Researcher: The target is holo-[acyl-carrier-protein] synthase from an unclassified gammaproteobacterium. Its site is mostly helical, and the binder is a nanobody, numbered sequentially.

Target: MIYGIGSDIVKISRIKKIFDIYSDNFAIRILLKEELIKFYESNNKVRFLAMRFAAKEAIVKAMGTGLSKGIWLKDIGIDQDDKGKPFVIFSDKGMKIKESLGIGSSYISLSDDDGLVVAFSVLMSLGKR

Starting nanobody: QVQLQESGGGLVQAGGSLRLSCAASGRTLSDFDVAWFRQTPGKEREFVAAIGSSGSRPLYADSVKGRLTISRGNAKNTVSLQMNVLKPDDTAVYYCAAWEADEPLPIVYWGQGTQVTVSS

Modelled complex:
Amino acid sequence: MIYGIGSDIVKISRIKKIFDIYSDNFAIRILLKEELIKFYESNNKVRFLAMRFAAKEAIVKAMGTGLSKGIWLKDIGIDQDDKGKPFVIFSDKGMKIKESLGIGSSYISLSDDDGLVVAFSVLMSLGKR
Amino acid sequence: QVQLQESGGGLVQAGGSLRLSCAASGRTLSDFDVAWFRQTPGKEREFVAAIGSSGSRPLYADSVKGRLTISRGNAKNTVSLQMNVLKPDDTAVYYCAAWEADEPLPIVYWGQGTQVTVSS
């Protein structure tokens, strides 16, 4: 059973403007430590950040909690398998919140074209809920 | 509100070792994620290693795995970077940075940097 869905669209140019001002500080603020390694290895740091920002926003929307529930962009991460397919990871805090909400499997899909990034997330309920 | 001071840099021959330290004043580092970065003039800053506030496993860049070890000295309010089997490519200014682990938009504090020079 689907717990929730979420989507987000991000202009890469918007992320470029932020990165031009704050550089590493922006990346540190929104990325999990595991993602920072990948960010510094990336050939296109602005696109990397735009993809992550859109994905994290989509997942937060799919969780359906307001800011009062305590989950933030830096509690949600995106990693890739050996074929480059994205999958969702969580901080220790993010994982506890995910479990308390009864969220099981988490899915993310990303696409970019013409300076825009689209992210789409599906979160499954744990068990038959 | 937090001041970071790096120490332990210097000149060392290839294959040698150095131990860098990042000391904090103003607040304890126990609530902070801490990372080491390095930069050579004219190049982008490079991630080296990070250690989480909650005792999570340290993270390392591929270029330094097996040679560098990050650790906490909470009693001394420090984070250290043990650097072994140093190579000329490790020559850089090394910076520590720290930010509060549980803040959604944390302030990032940077040290002043310490020079590491590895000669052949």
């Amino acid at each position: 059973m689907i717990y929730g869905i979420g989507s987000d669209i991000v202009k890469i140019s918007r992320i470029k403007k932020i990165f031009d001002i704050y550089s590493d500080n922006f990346a540190i603020r929104i990325l999990l430590k595991e993602e920072l390694i990948k960010f510094y290895e990336s050939n296109n740091k602005v696109r990397f950040l735009a993809m992550r920002f859109a994905a994290k926003e989509a997942i937060v929307k799919a969780m359906g909690t307001g800011l009062s529930k305590g989950i933030w962009l830096k509690d949600i991460g995106i990693d890739q398998d050996d074929k480059g397919k994205p999958f969702v990871i969580f901080s220790d805090k993010g994982m506890k919140i995910k479990e308390s909400l009864g969220i099981g499997s988490s899915y993310i899909s990303l696409s970019d074209d013409d300076g825009l990034v689209v992210a789409f997330s599906v979160l499954m309920s744990l068990g038959k809920r | 509100q937090v001041q970071l001071q790096e120490s332990g840099g210097g000149l060392v021959q290839a294959g040698g070792s150095l131990r860098l330290s990042c000391a904090a004043s103003g607040r304890t580092l126990s609530d902070f994620d801490v990372a080491w970065f390095r930069q050579t003039p004219g190049k982008e800053r490079e991630f080296v290693a990070a250690i989480g506030s909650s005792g999570s496993r340290p993270l390392y860049a591929d270029s330094v795995k097996g040679r560098l070890t990050i650790s906490r000295g909470n009693a001394k309010n420090t984070v250290s970077l043990q650097m072994n089997v140093l190579k000329p490519d490790d020559t850089a200014v090394y910076y520590c940075a720290a930010w509060e682990a549980d803040e959604p938009l944390p302030i990032v504090y940077w040290g002043q940097g310490t020079q590491v020079t590895v000669s052949s």

Modeller: Every structure and outcome here is computed, and no affinity is measured.

Researcher: Does the nanobody bind more or less avidly with glycine 52 to glutamine, serine 54 to lysine, serine 56 to isoleucine and proline 106 to isoleucine?

Modeller: Far less avidly, by prediction, and its placement is uncertain. The three small CDR2 residues originally only graze the target, while CDR3's Pro106 rests on target Arg29 and hydrogen-bonds to it through the backbone. Added bulk may crowd CDR2, but no mutation is isolated.

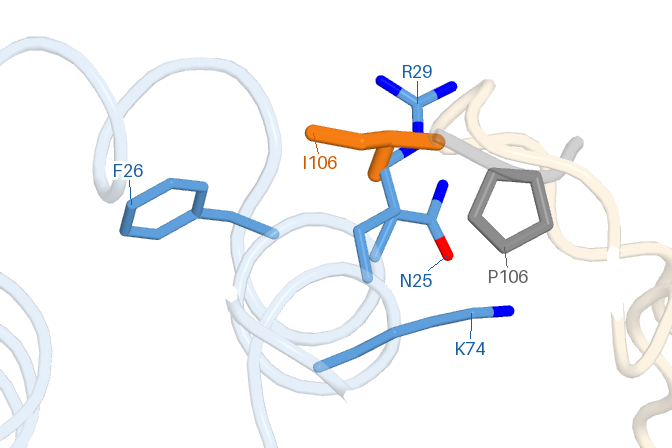
Proline 106 to isoleucine, overlaid on the earlier pose near target Asn25, Phe26, Arg29 and Lys74, with the old side chain gray, the new orange and the target blue. In every panel, a dashed line is a polar contact in that particular model; some don't hold up in repeat predictions, and the text doesn't count them.

Researcher: Do leucine 59 to phenylalanine and proline 104 to glutamate make a stronger binder?

Modeller: No, a weaker one is predicted, with no reliable pose. Leu59 in CDR2 lies against target Lys33, Glu34 and Ile37, and Pro104 in CDR3 against Trp72. A charged glutamate may be a poor partner for that ring.

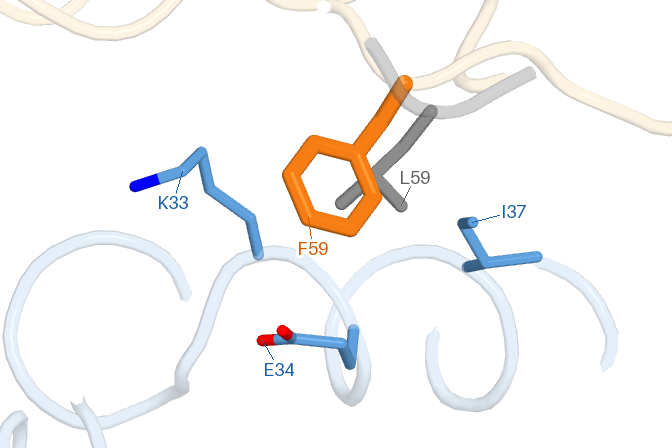
Leucine 59 to phenylalanine beside target Lys33, Glu34 and Ile37.

Researcher: Could proline 104 to valine with valine 108 to threonine weaken the interaction?

Modeller: Yes, greatly, in the prediction, and the binding mode is unclear. Losing proline may loosen the loop at target Trp72, while threonine puts a hydroxyl where Val108 meets target Asn25 and Ile28.

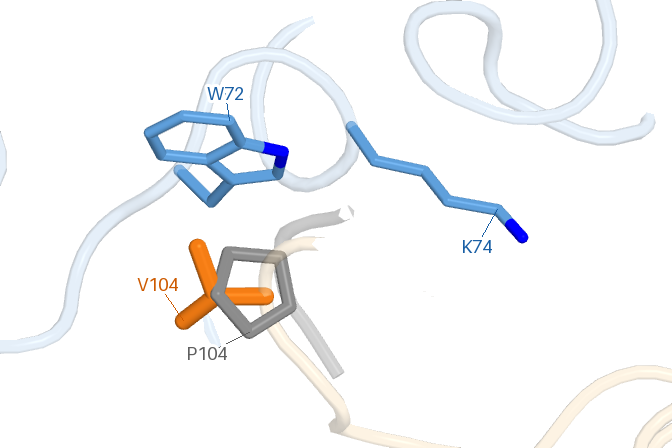
Proline 104 to valine near target Trp72 and Lys74.

Researcher: Would glutamate 100 to asparagine and leucine 105 to asparagine strengthen the grip?

Modeller: Yes, the predicted gain is large, and this becomes the working design. The contacts don't explain it: before and after, CDR3 position 100 only brushes target Lys74, and 105 has no consistent partner.

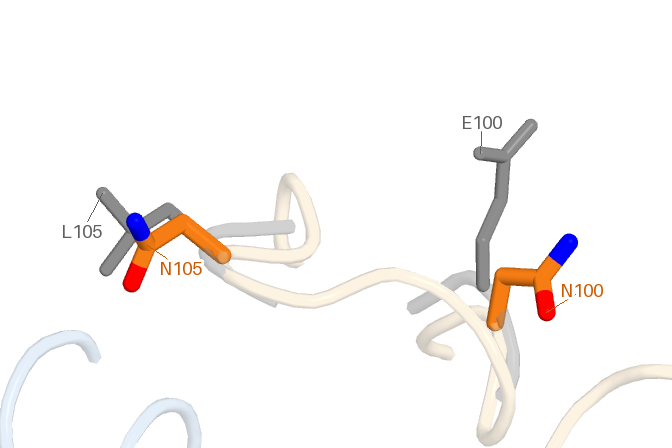
Glutamate 100 to asparagine and leucine 105 to asparagine, with no target residue close enough to draw.

Researcher: Is binding more or less avid with glycine 52 to alanine and leucine 59 to asparagine?

Modeller: Much less avid, as modelled. Ala52 stays at the fringe of target Lys33. Asn59 touches and hydrogen-bonds to that lysine but gives up leucine's packing on Glu34 and Ile37, apparently without enough compensation.

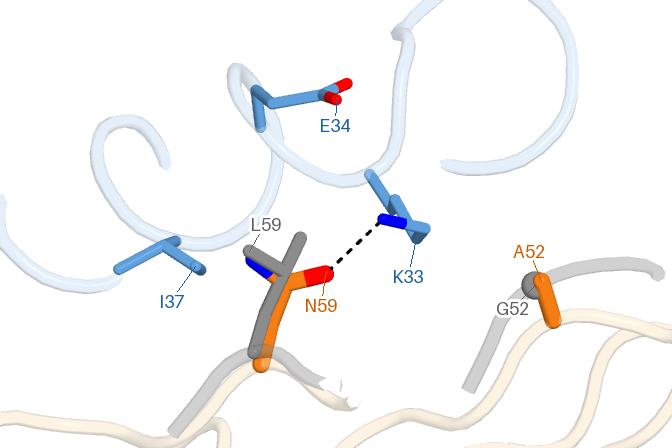
Leucine 59 to asparagine and glycine 52 to alanine beside target Lys33, Glu34 and Ile37.

Researcher: Do glycine 52 to aspartate and leucine 59 to histidine give a stronger binder?

Modeller: Yes, it is predicted to be stronger, and both mutations enter the working design. Asp52 forms a salt bridge with target Lys33, which glycine hardly reaches. His59 keeps only leucine's Lys33 contact. The binder's Trp99 shifts from target Leu36 to Lys33, and its Phe47 picks up Leu36. The new charge pair plausibly outweighs the lost packing.

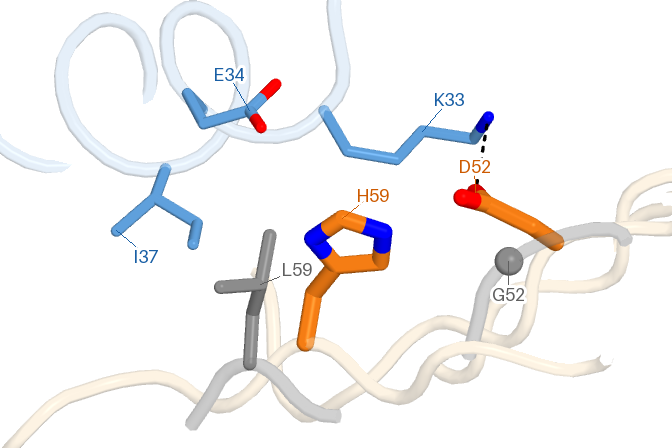
Leucine 59 to histidine and glycine 52 to aspartate beside target Lys33, Glu34 and Ile37.

Researcher: Could histidine 59 to leucine with isoleucine 107 to asparagine weaken binding?

Modeller: Yes, the prediction is weaker. Leucine regains target Glu34 and Ile37, but the binder's Asp52 and Trp99 lose their hold on Lys33, which may matter more. Position 107 only skims target Arg29 either way.

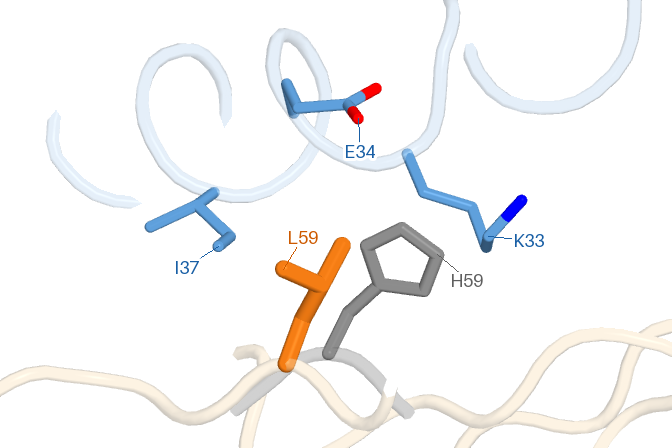
Histidine 59 to leucine beside target Lys33, Glu34 and Ile37.

Researcher: Would tryptophan 99 to glutamate and valine 108 to glycine tighten the grip?

Modeller: No, the modelled grip is far weaker and the pose unreliable. Both original CDR3 side chains cover target Ile28, with Trp99 also on Lys33 and Val108 on Asn25. Replacing them probably strips away a hydrophobic patch.

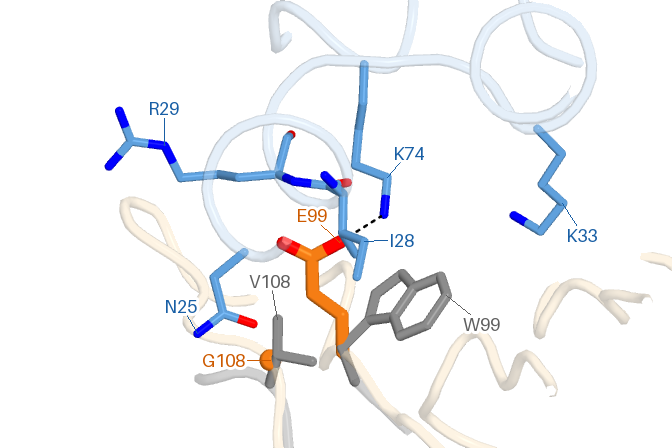
Tryptophan 99 to glutamate and valine 108 to glycine near target Asn25, Ile28, Arg29 and Lys33.

Researcher: How avid is a design with aspartate 31 to asparagine, serine 56 to glycine, proline 104 to tyrosine and proline 106 to leucine?

Modeller: More avid, by prediction, so all four join the working design. Positions 31 in CDR1 and 56 in CDR2 have no lasting contacts before or after. Tyr104 keeps the contact with target Trp72, while Leu106 loses proline's backbone bond to Arg29 but packs against Tyr22, Phe26 and Arg29. The binder's Trp99 now reaches Arg29, and its Asn100 and Glu103 gain backbone bonds there, Glu103 leaving Lys74. CDR3 seems better seated, though the credit can't be divided.

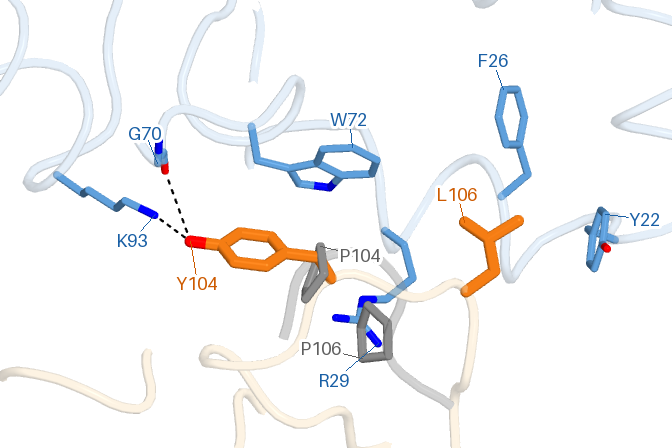
Proline 106 to leucine and proline 104 to tyrosine near target Tyr22, Phe26, Arg29 and Trp72, with the old binder overlaid on the new pose.

Researcher: Is the binder stronger with aspartate 33 to histidine and aspartate 52 to histidine?

Modeller: No, it is predicted to be far weaker and cannot be placed with confidence. The binder's Asp33, in CDR1, and Asp52 both form salt bridges with the target's Lys33. Mostly neutral histidines are unlikely to replace them.

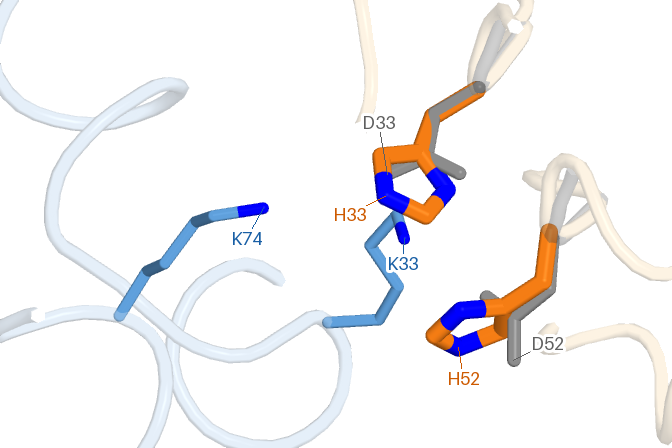
Aspartate 33 to histidine and aspartate 52 to histidine, overlaid on the earlier pose near target Lys33 and Lys74.

Researcher: Could histidine 59 to leucine, tyrosine 104 to proline, leucine 106 to serine and valine 108 to alanine weaken the interaction?

Modeller: Yes, a large loss is expected. Leu59 recovers target Glu34 and Ile37, and Pro104 still meets Trp72. But Ser106 loses Tyr22 and Phe26 and scarcely reaches Arg29, while Ala108 loses Asn25 and Arg29, keeping only Ile28. The binder's Asp33 also loses its salt bridge. The smaller side chains probably leave the interface underfilled.

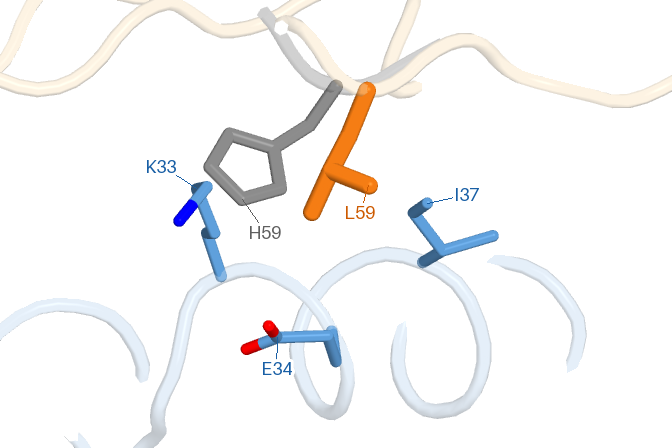
Histidine 59 to leucine near target Lys33, Glu34 and Ile37.

Researcher: Would aspartate 33 to lysine with tyrosine 104 to proline strengthen the hold?

Modeller: No, the predicted hold is much weaker, with no dependable pose. A positive charge replaces the salt-bridge partner of target Lys33, so repulsion is plausible. Removing the tyrosine ring from target Trp72 may contribute too.

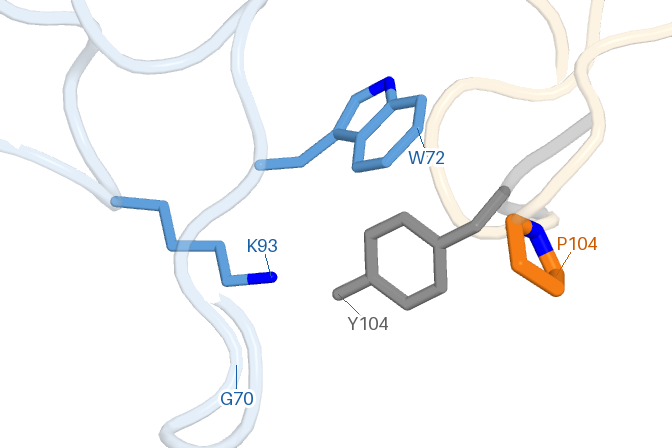
Tyrosine 104 to proline, overlaid on the earlier pose near target Gly70, Trp72 and Lys93.

Researcher: Do tyrosine 104 to tryptophan and leucine 106 to isoleucine make binding more or less avid?

Modeller: Far less avid, the prediction says. Trp104 still lies against target Trp72. Ile106 contacts Arg29, adding a backbone bond, and Lys74, but leaves Tyr22 and Phe26. The framework's Phe37 and Phe47 also lose target Ile28 and Leu36, respectively. Side-chain shape may matter here as well as hydrophobicity.

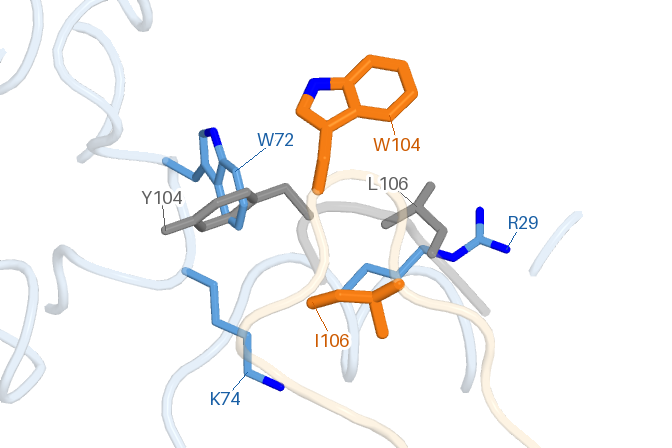
Leucine 106 to isoleucine and tyrosine 104 to tryptophan near target Arg29, Trp72 and Lys74, with the old binder overlaid on the new pose.

Researcher: Do glutamate 103 to asparagine and valine 108 to serine yield a stronger binder?

Modeller: No, a much weaker one is predicted, in a doubtful orientation. Glu103 bonds to target Arg29 through the backbone, which asparagine could in principle preserve. That casts suspicion on serine, small and polar where valine covers target Asn25, Ile28 and Arg29.

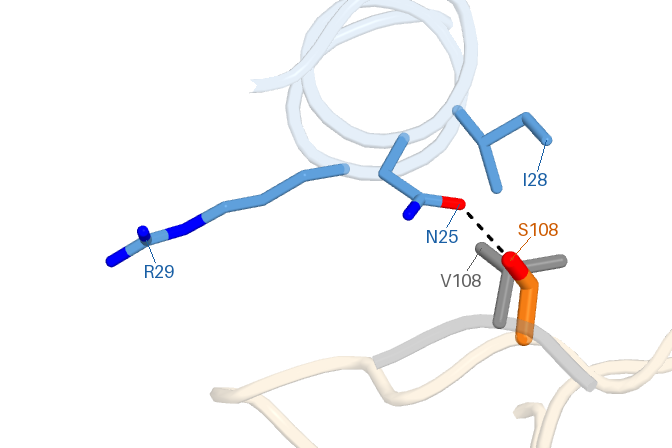
Valine 108 to serine beside target Asn25, Ile28 and Arg29.

Researcher: Could asparagine 105 to isoleucine and leucine 106 to serine weaken binding?

Modeller: Yes, it weakens in the model. In the working design, Asn105 hydrogen-bonds to target Arg29 through both backbone and side chain, whereas isoleucine only grazes it. Ser106 again gives up Tyr22 and Phe26. Either loss could loosen CDR3.

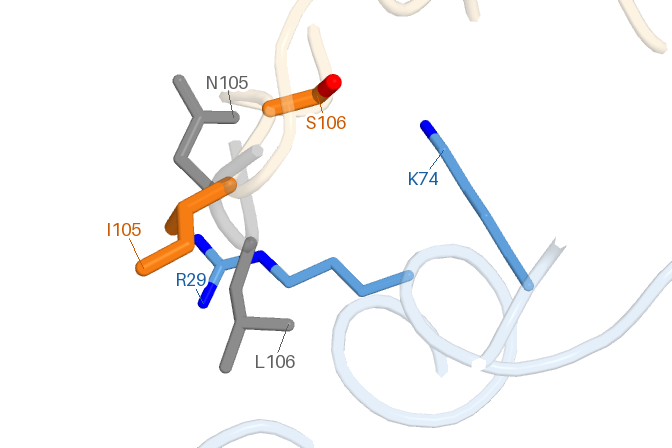
Leucine 106 to serine and asparagine 105 to isoleucine near target Arg29 and Lys74, with the old binder overlaid on the new pose.

Researcher: Which design is best overall?

Modeller: The working design, carrying Asn31, Asp52, Gly56, His59, Asn100, Tyr104, Asn105 and Leu106. Its modelled interface is confident, and its predicted binding far exceeds the starting nanobody's.

Final nanobody: QVQLQESGGGLVQAGGSLRLSCAASGRTLSNFDVAWFRQTPGKEREFVAAIDSSGGRPHYADSVKGRLTISRGNAKNTVSLQMNVLKPDDTAVYYCAAWNADEYNLIVYWGQGTQVTVSS

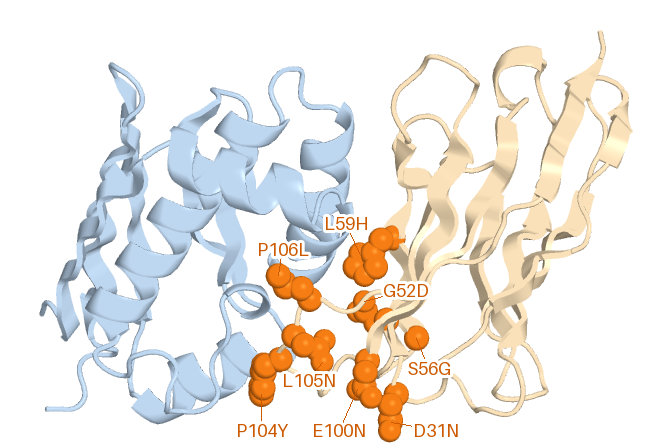
The final complex, with the target pale blue, the binder pale orange and side chains that differ from the start as orange spheres.

Researcher: What does this target want from a binder?

Modeller: The predictions favor acidic side chains at binder positions 33 and 52 around target Lys33, with His59 alongside. They favor a CDR3 that surrounds target Arg29 with hydrogen bonds, from Asn105 and the nearby backbone. Packing comes from Trp99 and Val108 on target Ile28, Leu106 on Tyr22 and Phe26, and Tyr104 on Trp72. The framework adds Phe37, Phe47 and Trp110, plus salt bridges from Glu44 to target Lys45 and Arg45 to target Asp24.

They disfavor removing or reversing the negative charge facing Lys33, putting glutamate at 99, shrinking 108 or making it polar, and using serine or isoleucine at 106. Since every design combines mutations, these preferences for individual positions remain inferences.